# Shaping a minibinder against a RelE/ParE family toxin

The starting design is an 87-residue minibinder that lays its strands across a strand-rich face of a type II toxin-antitoxin system RelE/ParE family toxin from Actinomycetes. No binder here has been made or tested; all structures and binding effects are predictions.

Target: MSYKFTLALSALAGMQGLPGDALSALAARVADLTEEPWDAELIRPDRRDLRQTTFGGYGVVHFVVDDEAEAITITKVLWAG

Starting design: MSPVERARRFGEENAGKNFGVEKAFVDRDGNVVLVVLAESEEAAREVLRKIGISPSDKDVRVFPMGPEAPPGRPRSWYIIVPKEPSR

Here is the predicted structure of the unmutated complex.
């Protein structure tokens, strides 16, 4: 079962000006996360639901997992490329 | 041993312990990600010398994790060591 996803305003801000390859990689990684939302690294040890993972070799995405809603919320998009 | 495997071992040995390394993990593509507390990008890149990677290596990406720290305080940086160098 696939989780839903939402892009928070902070994530949309980080997506401004990303090249097409970065956006494609982000989309592919979000699709992966909707299938396995907990398969990602903690950001802080005291906040289990706040996760991070990479995309496209040059980017990191932060997100929050909500099992009750079966949803993830993308909260930050960082790109070094 | 490959640069990415040296980075993986370095992260495993030092995360939460030494050199400002706060966290280390291997991503889904096999790249090594280090989170390092440092005052600048240059300082964060100096961690690469301990792994045997040039601080100026064109395939390694270093960028801040979040918004800038208060003045006079170090901030967290991502260092991404790719499994495969760019073509």
């Amino acid at each position: 079962m696939s989780y839903k996803f939402t892009l928070a305003l902070s994530a949309l801000a980080g997506m401004q000006g990303l090249p097409g390859d970065a956006l494609s990689a982000l989309a592919a990684r979000v699709a992966d996360l909707t299938e396995e939302p907990w398969d990602a690294e903690l950001i802080r040890p005291d906040r289990r639901d706040l996760r991070q993972t990479t995309f496209g070799g040059y980017g990191v995405v932060h997100f929050v997992v909500d099992d009750e809603a079966e949803a993830i919320t993308i909260t930050k998009v960082l790109w070094a490329g | 041993m490959s640069p990415v495997e040296r980075a993986r071992r370095f992260g495993e040995e030092n995360a939460g312990k030494n050199f400002g390394v706060e966290k280390a993990f291997v991503d889904r593509d096999g790249n090594v990600v280090l989170v390092v507390l440092a005052e600048s990008e240059e300082a964060a890149r100096e961690v690469l010398r301990k792994i045997g990677i040039s601080p100026s290596d064109k395939d390694v990406r270093v960028f801040p994790m979040g918004p800038e720290a208060p003045p006079g305080r170090p901030r967290s940086w991502y260092i991404i060591v790719p499994k495969e160098p760019s073509r």

The binder's Phe63 and Tyr78 cover the target's Val60 and Leu78, with Tyr78 also hydrogen-bonding to target Gln52 and His62. Around them, binder Lys23 and Phe25 meet target Glu41, binder Asp27 hydrogen-bonds to target Thr54, and binder Arg28 forms salt bridges with target Asp32 and Asp39.

Each step makes replacements in the template, the best binder so far, and is compared with it.

## 1. Phe63 to His

With Phe63 changed to His, the design ranks far worse and has no reliable pose. The phenyl ring rests on the target's Val60, Leu78 and Ala80, a nonpolar patch that probably suits a smaller, polar ring poorly.

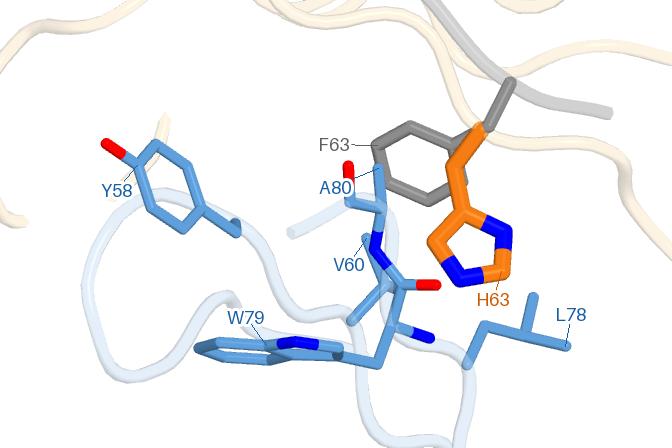
Phe63 to His near target Val60, Leu78 and Ala80, with the old side chain gray, the new one orange and target residues blue. Each close-up shows one of several predicted models, with close polar atoms joined by dashes; the text counts only contacts that most of the models share.

## 2. Met65 to Glu

Replacing Met65 with Glu improves the modelled interface, and the variant becomes the template. Both side chains lie against target His62, whose polar ring may prefer a carboxylate neighbor. Binder Phe63 extends to target Gly59 and Trp79, while binder Lys23 trades its salt bridge for a hydrogen bond to the backbone of target Leu42.

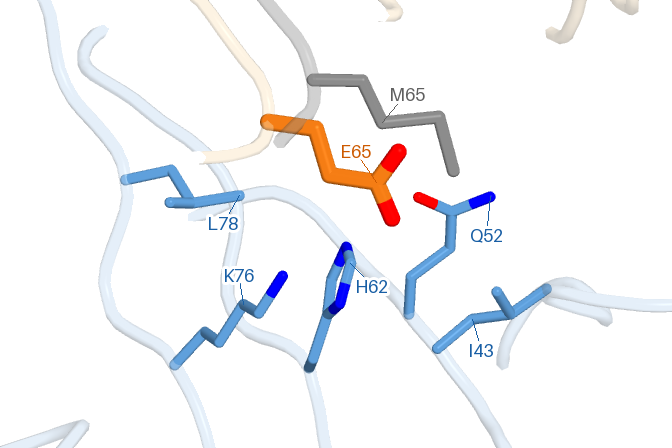
Met65 to Glu beside target His62, Lys76 and Leu78.

## 3. Phe25 to Trp, Pro67 to Glu

Phe25 to Trp with Pro67 to Glu ranks better, and both carry forward. Trp25 offers a broader ring to the same target residues, Glu41 and Gln52, and the salt bridge from binder Lys23 returns. Position 67 has no lasting target contact either way, so the tryptophan is the likelier contributor, though it is not isolated.

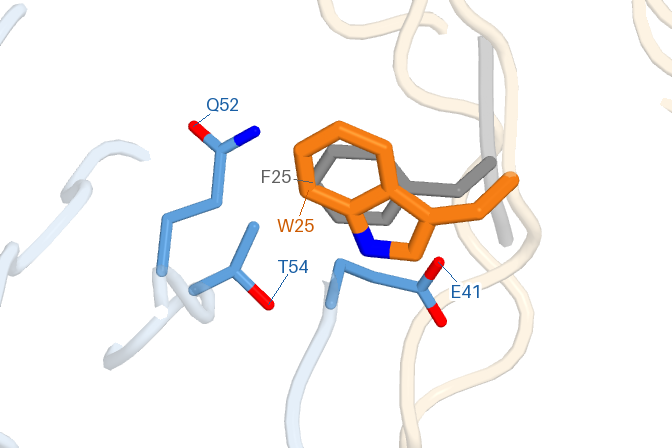
Phe25 to Trp near target Glu41, Gln52 and Thr54.

## 4. Trp25 to Tyr, Arg28 to Glu

Trp25 to Tyr with Arg28 to Glu is computed to be highly unfavorable, leaving the binder without a dependable placement. Tyrosine keeps an aromatic ring, whereas Glu28 puts an acid where arginine pairs with target Asp32. That reversal is the more plausible cause.

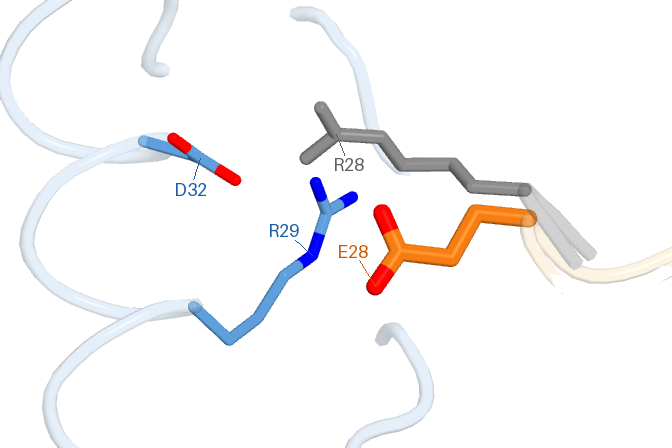
Arg28 to Glu near target Arg29 and Asp32.

## 5. Arg28 to Asn, Arg61 to Lys

When Arg28 becomes Asn and Arg61 becomes Lys, the modelled interface deteriorates. Asn28 gives up the salt bridge to target Asp32 and only grazes target Arg29. Lys61 still leans on target Tyr58 and Ala80 but lacks arginine's hydrogen bonds to them. Either loss could matter.

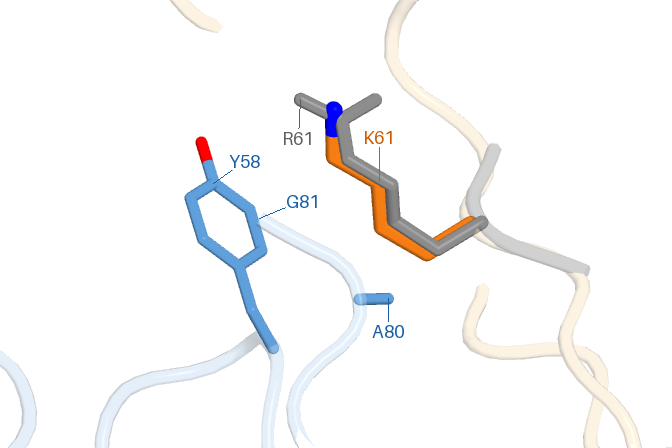
Arg61 to Lys near target Tyr58 and Ala80.

## 6. Arg61 to Trp, Tyr78 to Asn

The pairing of Arg61 to Trp and Tyr78 to Asn ranks far worse. Trp61 keeps the packing on target Tyr58 and Ala80 without the hydrogen bonds. Asn78 appears too short to stand in for tyrosine: it loses target Gln52, Val60 and His62 and just brushes Leu78. Binder Glu65 loses its contacts too.

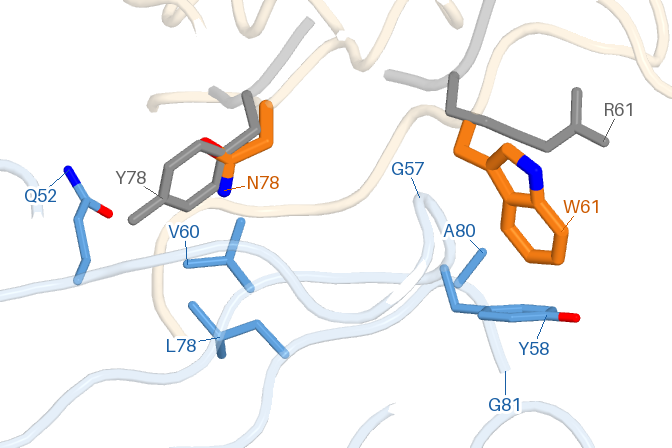
Arg61 to Trp and Tyr78 to Asn near target Gln52, Tyr58, Val60 and Leu78.

## 7. Trp25 to Phe, Glu65 to Ala

Returning Trp25 to Phe while changing Glu65 to Ala makes the modelled interface deteriorate sharply. Phe25 still covers target Glu41 and Gln52. Ala65 loses both the contact with target His62 and a backbone hydrogen bond to target Lys76. Alanine has the same backbone groups, so the longer side chain may help hold this loop in place.

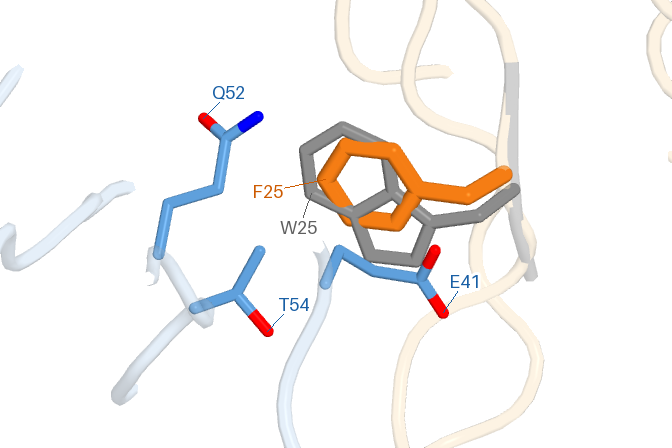
Trp25 to Phe near target Glu41, Gln52 and Thr54.

## 8. Lys23 to Glu, Trp25 to Glu

Changing both Lys23 and Trp25 to Glu is computed to be strongly unfavorable, and no convincing pose emerges. A salt bridge and an aromatic contact with target Glu41 give way to acids that would be expected to repel it.

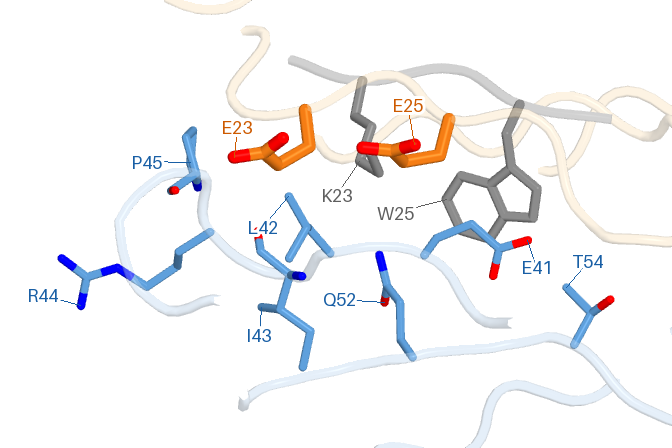
Lys23 to Glu and Trp25 to Glu near target Glu41, Leu42 and Gln52.

## 9. Arg61 to Asp, Gly66 to Glu

Arg61 to Asp with Gly66 to Glu ranks better and gives the new template. Asp61 retains only its packing on target Ala80, and Glu66 has no persistent partner. Binder Phe63, however, regains target Gly59 and Trp79, and binder Ile80 moves from target Tyr58 to Gly59. This resettling may explain the gain, which belongs to the pair; arginine's hydrogen bonds are evidently dispensable here.

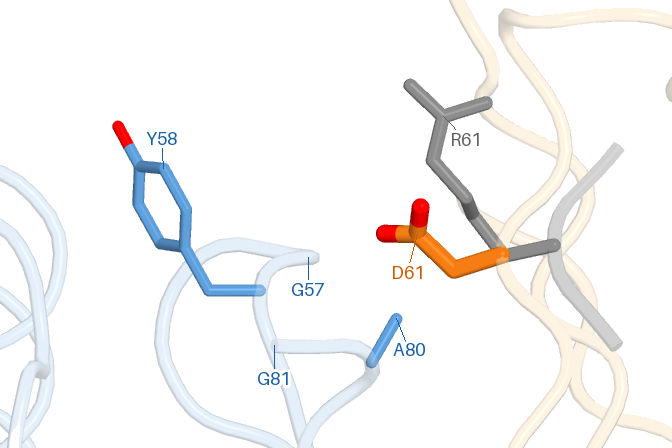
Arg61 to Asp near target Tyr58 and Ala80.

## 10. Arg28 to Asp, Val62 to His

With Arg28 changed to Asp and Val62 to His, the design ranks far worse and its placement is uncertain. An acid again replaces the partner of target Asp32. Binder Val62 only skims target Ala80, but histidine there could disturb the strand carrying Phe63.

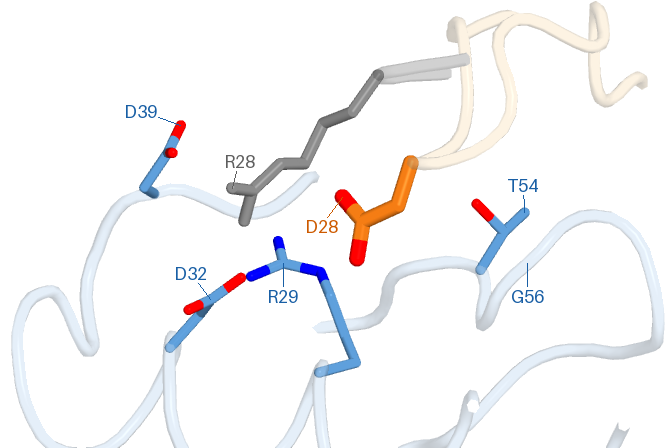
Arg28 to Asp, overlaid on the earlier pose, near target Arg29, Asp32 and Asp39.

## 11. Lys23 to Glu

On its own, Lys23 to Glu is computed to be very unfavorable, with no trustworthy pose. In this template the lysine only brushes target Leu42 and Gln52, so direct contacts explain little. Its charge may still complement nearby target Glu41.

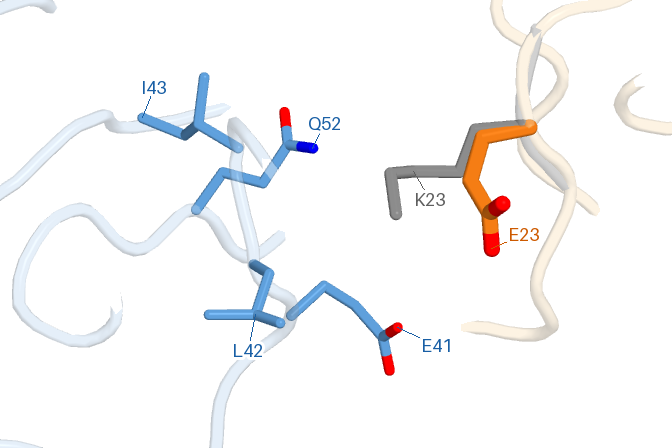
Lys23 to Glu, overlaid on the earlier pose, near target Glu41, Leu42 and Gln52.

## 12. Lys23 to Leu

Lys23 to Leu also ranks far worse and lacks a settled pose. Leucine is neutral, so repulsion cannot be the whole explanation for step 11. The lysine's positive charge or its long, flexible shape seems to be needed.

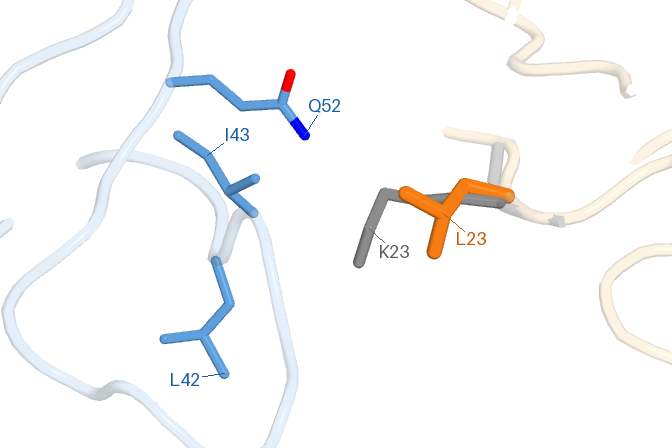
Lys23 to Leu, overlaid on the earlier pose, near target Leu42, Ile43 and Gln52.

## 13. Lys23 to Leu, Arg28 to Glu

Combining Lys23 to Leu with Arg28 to Glu, the modelled interface deteriorates severely and no clear pose remains. Glu28 cannot form the salt bridge to target Asp32, but Leu23 alone already loses the pose, so this says little about position 28.

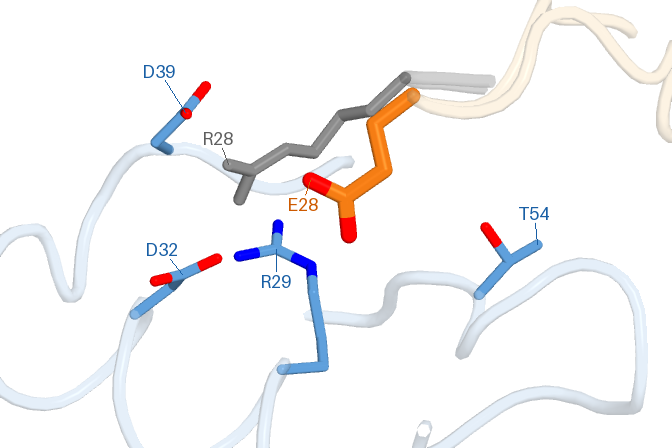
Arg28 to Glu, overlaid on the earlier pose, near target Arg29, Asp32 and Asp39.

## 14. Asp61 to Phe, Tyr78 to Val

Asp61 to Phe with Tyr78 to Val ranks far worse. Phe61 finds target Gly57 and Tyr58, but Val78 hardly reaches target Val60 and cannot hydrogen-bond to target Gln52 or His62. As in step 6, binder Glu65 also lets go, suggesting that the tyrosine supports its neighbor's contacts.

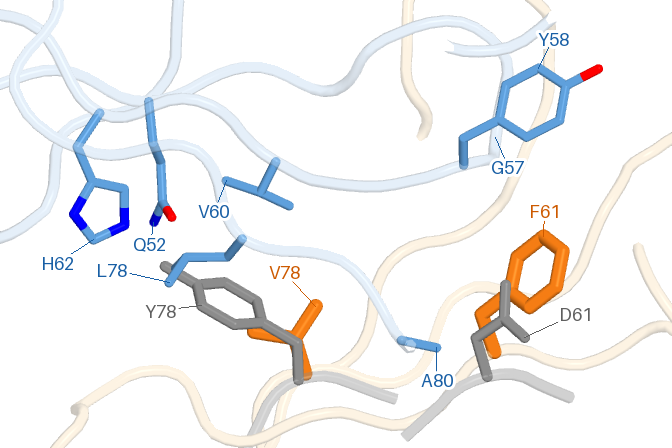
Asp61 to Phe and Tyr78 to Val near target Gln52, Tyr58, Val60 and His62.

## 15. Asp27 to Lys, Pro64 to Leu

Replacing Asp27 with Lys and Pro64 with Leu is computed to be highly unfavorable. The binder adopts a different pose, with position 27 leaving target Thr54 for Ala80 and the backbone of Trp79. Losing aspartate's hydrogen bond, or proline's backbone restraint beside binder Phe63, could drive the shift.

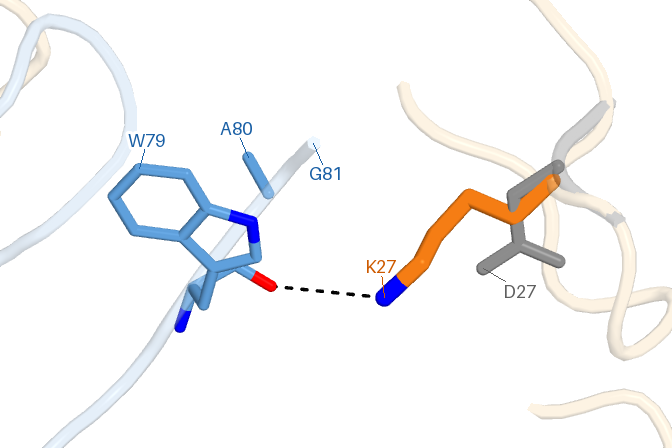
Asp27 to Lys near target Trp79 and Ala80, with the old binder overlaid on the new pose.

## 16. Phe63 to Ile, Glu65 to Phe

Under Phe63 to Ile and Glu65 to Phe, the modelled interface deteriorates. Ile63 holds target Leu78, Trp79 and Ala80 but misses Gly59 and Val60, so it covers less of the patch. Phe65 lies against target Ile43 and His62 while losing the backbone hydrogen bond to Lys76. Both changes may contribute.

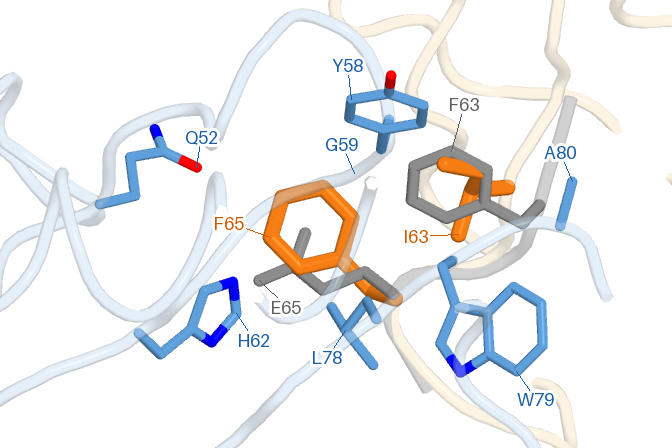
Phe63 to Ile and Glu65 to Phe near target Gly59, His62, Leu78 and Trp79.

## 17. Asp27 to Gly, Pro64 to Leu

Asp27 to Gly with Pro64 to Leu ranks far worse, with no reliable pose. Glycine has no side chain to offer target Thr54 and may loosen the binder's strand. Since Leu64 is shared with step 15, the two positions cannot be judged separately.

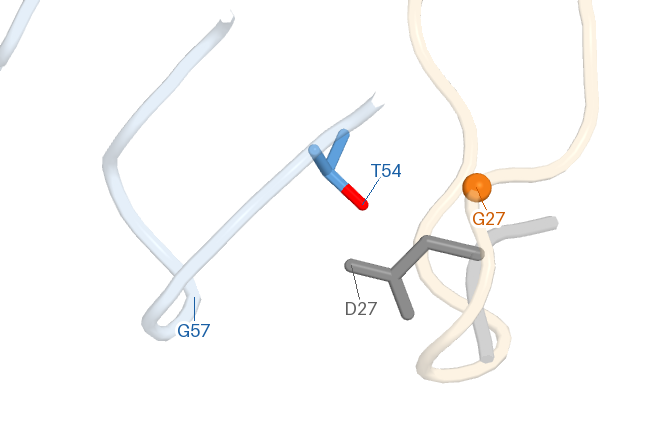
Asp27 to Gly near target Thr54 and Gly57.

## 18. Lys23 to Trp, Tyr78 to Phe

Lys23 to Trp with Tyr78 to Phe is computed to be strongly unfavorable, and the pose becomes uncertain. Phe78 lacks the hydroxyl that bonds to target Gln52 and His62. Other replacements of Lys23 are enough to lose the pose, however, so the hydroxyl's value remains open.

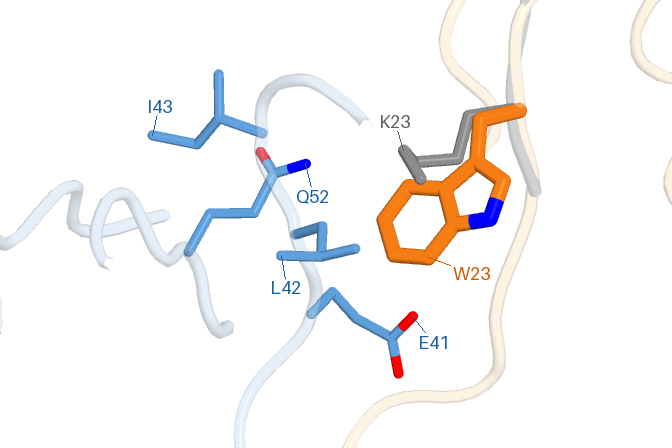
Lys23 to Trp, overlaid on the earlier pose, near target Glu41, Leu42 and Gln52.

## 19. Phe63 to Trp

Enlarging Phe63 to Trp ranks far worse. The indole touches the same target residues, but the binder's other contacts slip: Glu65 from target Lys76, Tyr78 from its packing on target Gln52, and Ile80 from target Gly59. The larger ring probably props the surfaces apart.

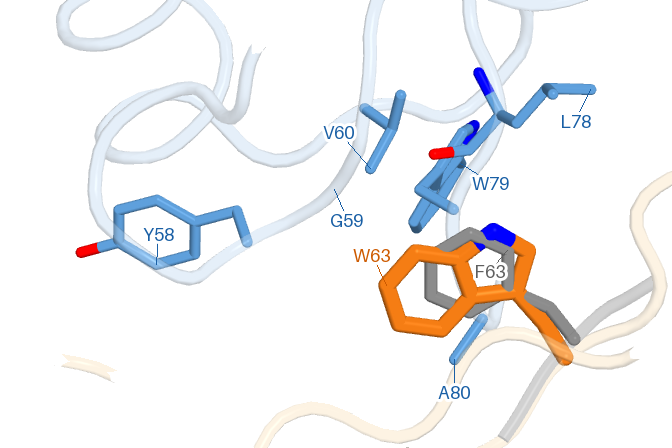
Phe63 to Trp near target Gly59, Val60, Leu78 and Trp79.

## The resulting design

The best design is the template from step 9, carrying Trp25, Asp61, Glu65, Glu66 and Glu67. It ranks far better than the start, and its interface is predicted with confidence.

Final design: MSPVERARRFGEENAGKNFGVEKAWVDRDGNVVLVVLAESEEAAREVLRKIGISPSDKDVDVFPEEEEAPPGRPRSWYIIVPKEPSR

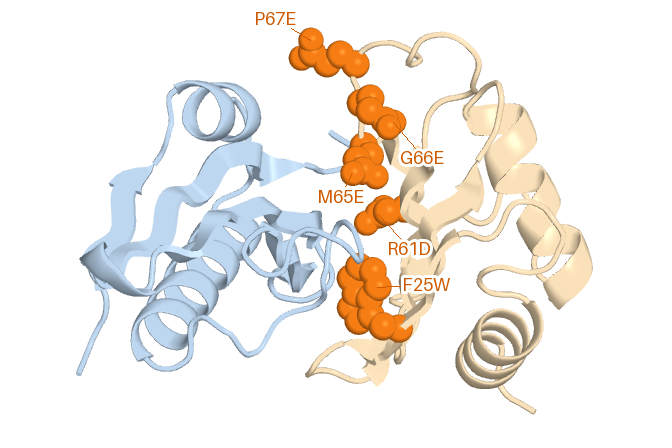
The final complex, with the target pale blue, the binder pale orange and side chains that differ from the start as orange spheres.

## What this target wants

The predictions favor phenylalanine at binder position 63, across target Gly59, Val60 and Leu78 to Ala80; both a more polar ring and a larger one fare much worse. Beside it they favor Tyr78, reaching target Gln52 and His62, and glutamate over methionine at 65, against His62.

Around this core, they favor keeping Lys23 despite its sparse contacts. The best design also has Trp25 on target Glu41 and Gln52, Asp27 bonded to target Thr54, and Arg28 paired with target Asp32. Position 61 accepts a small acid. These preferences, like that for Tyr78, rest on paired replacements and are less certain.

The predictions argue against acids at binder positions 23 and 28, short side chains at 65 and 78, and changing Asp27 and Pro64 together.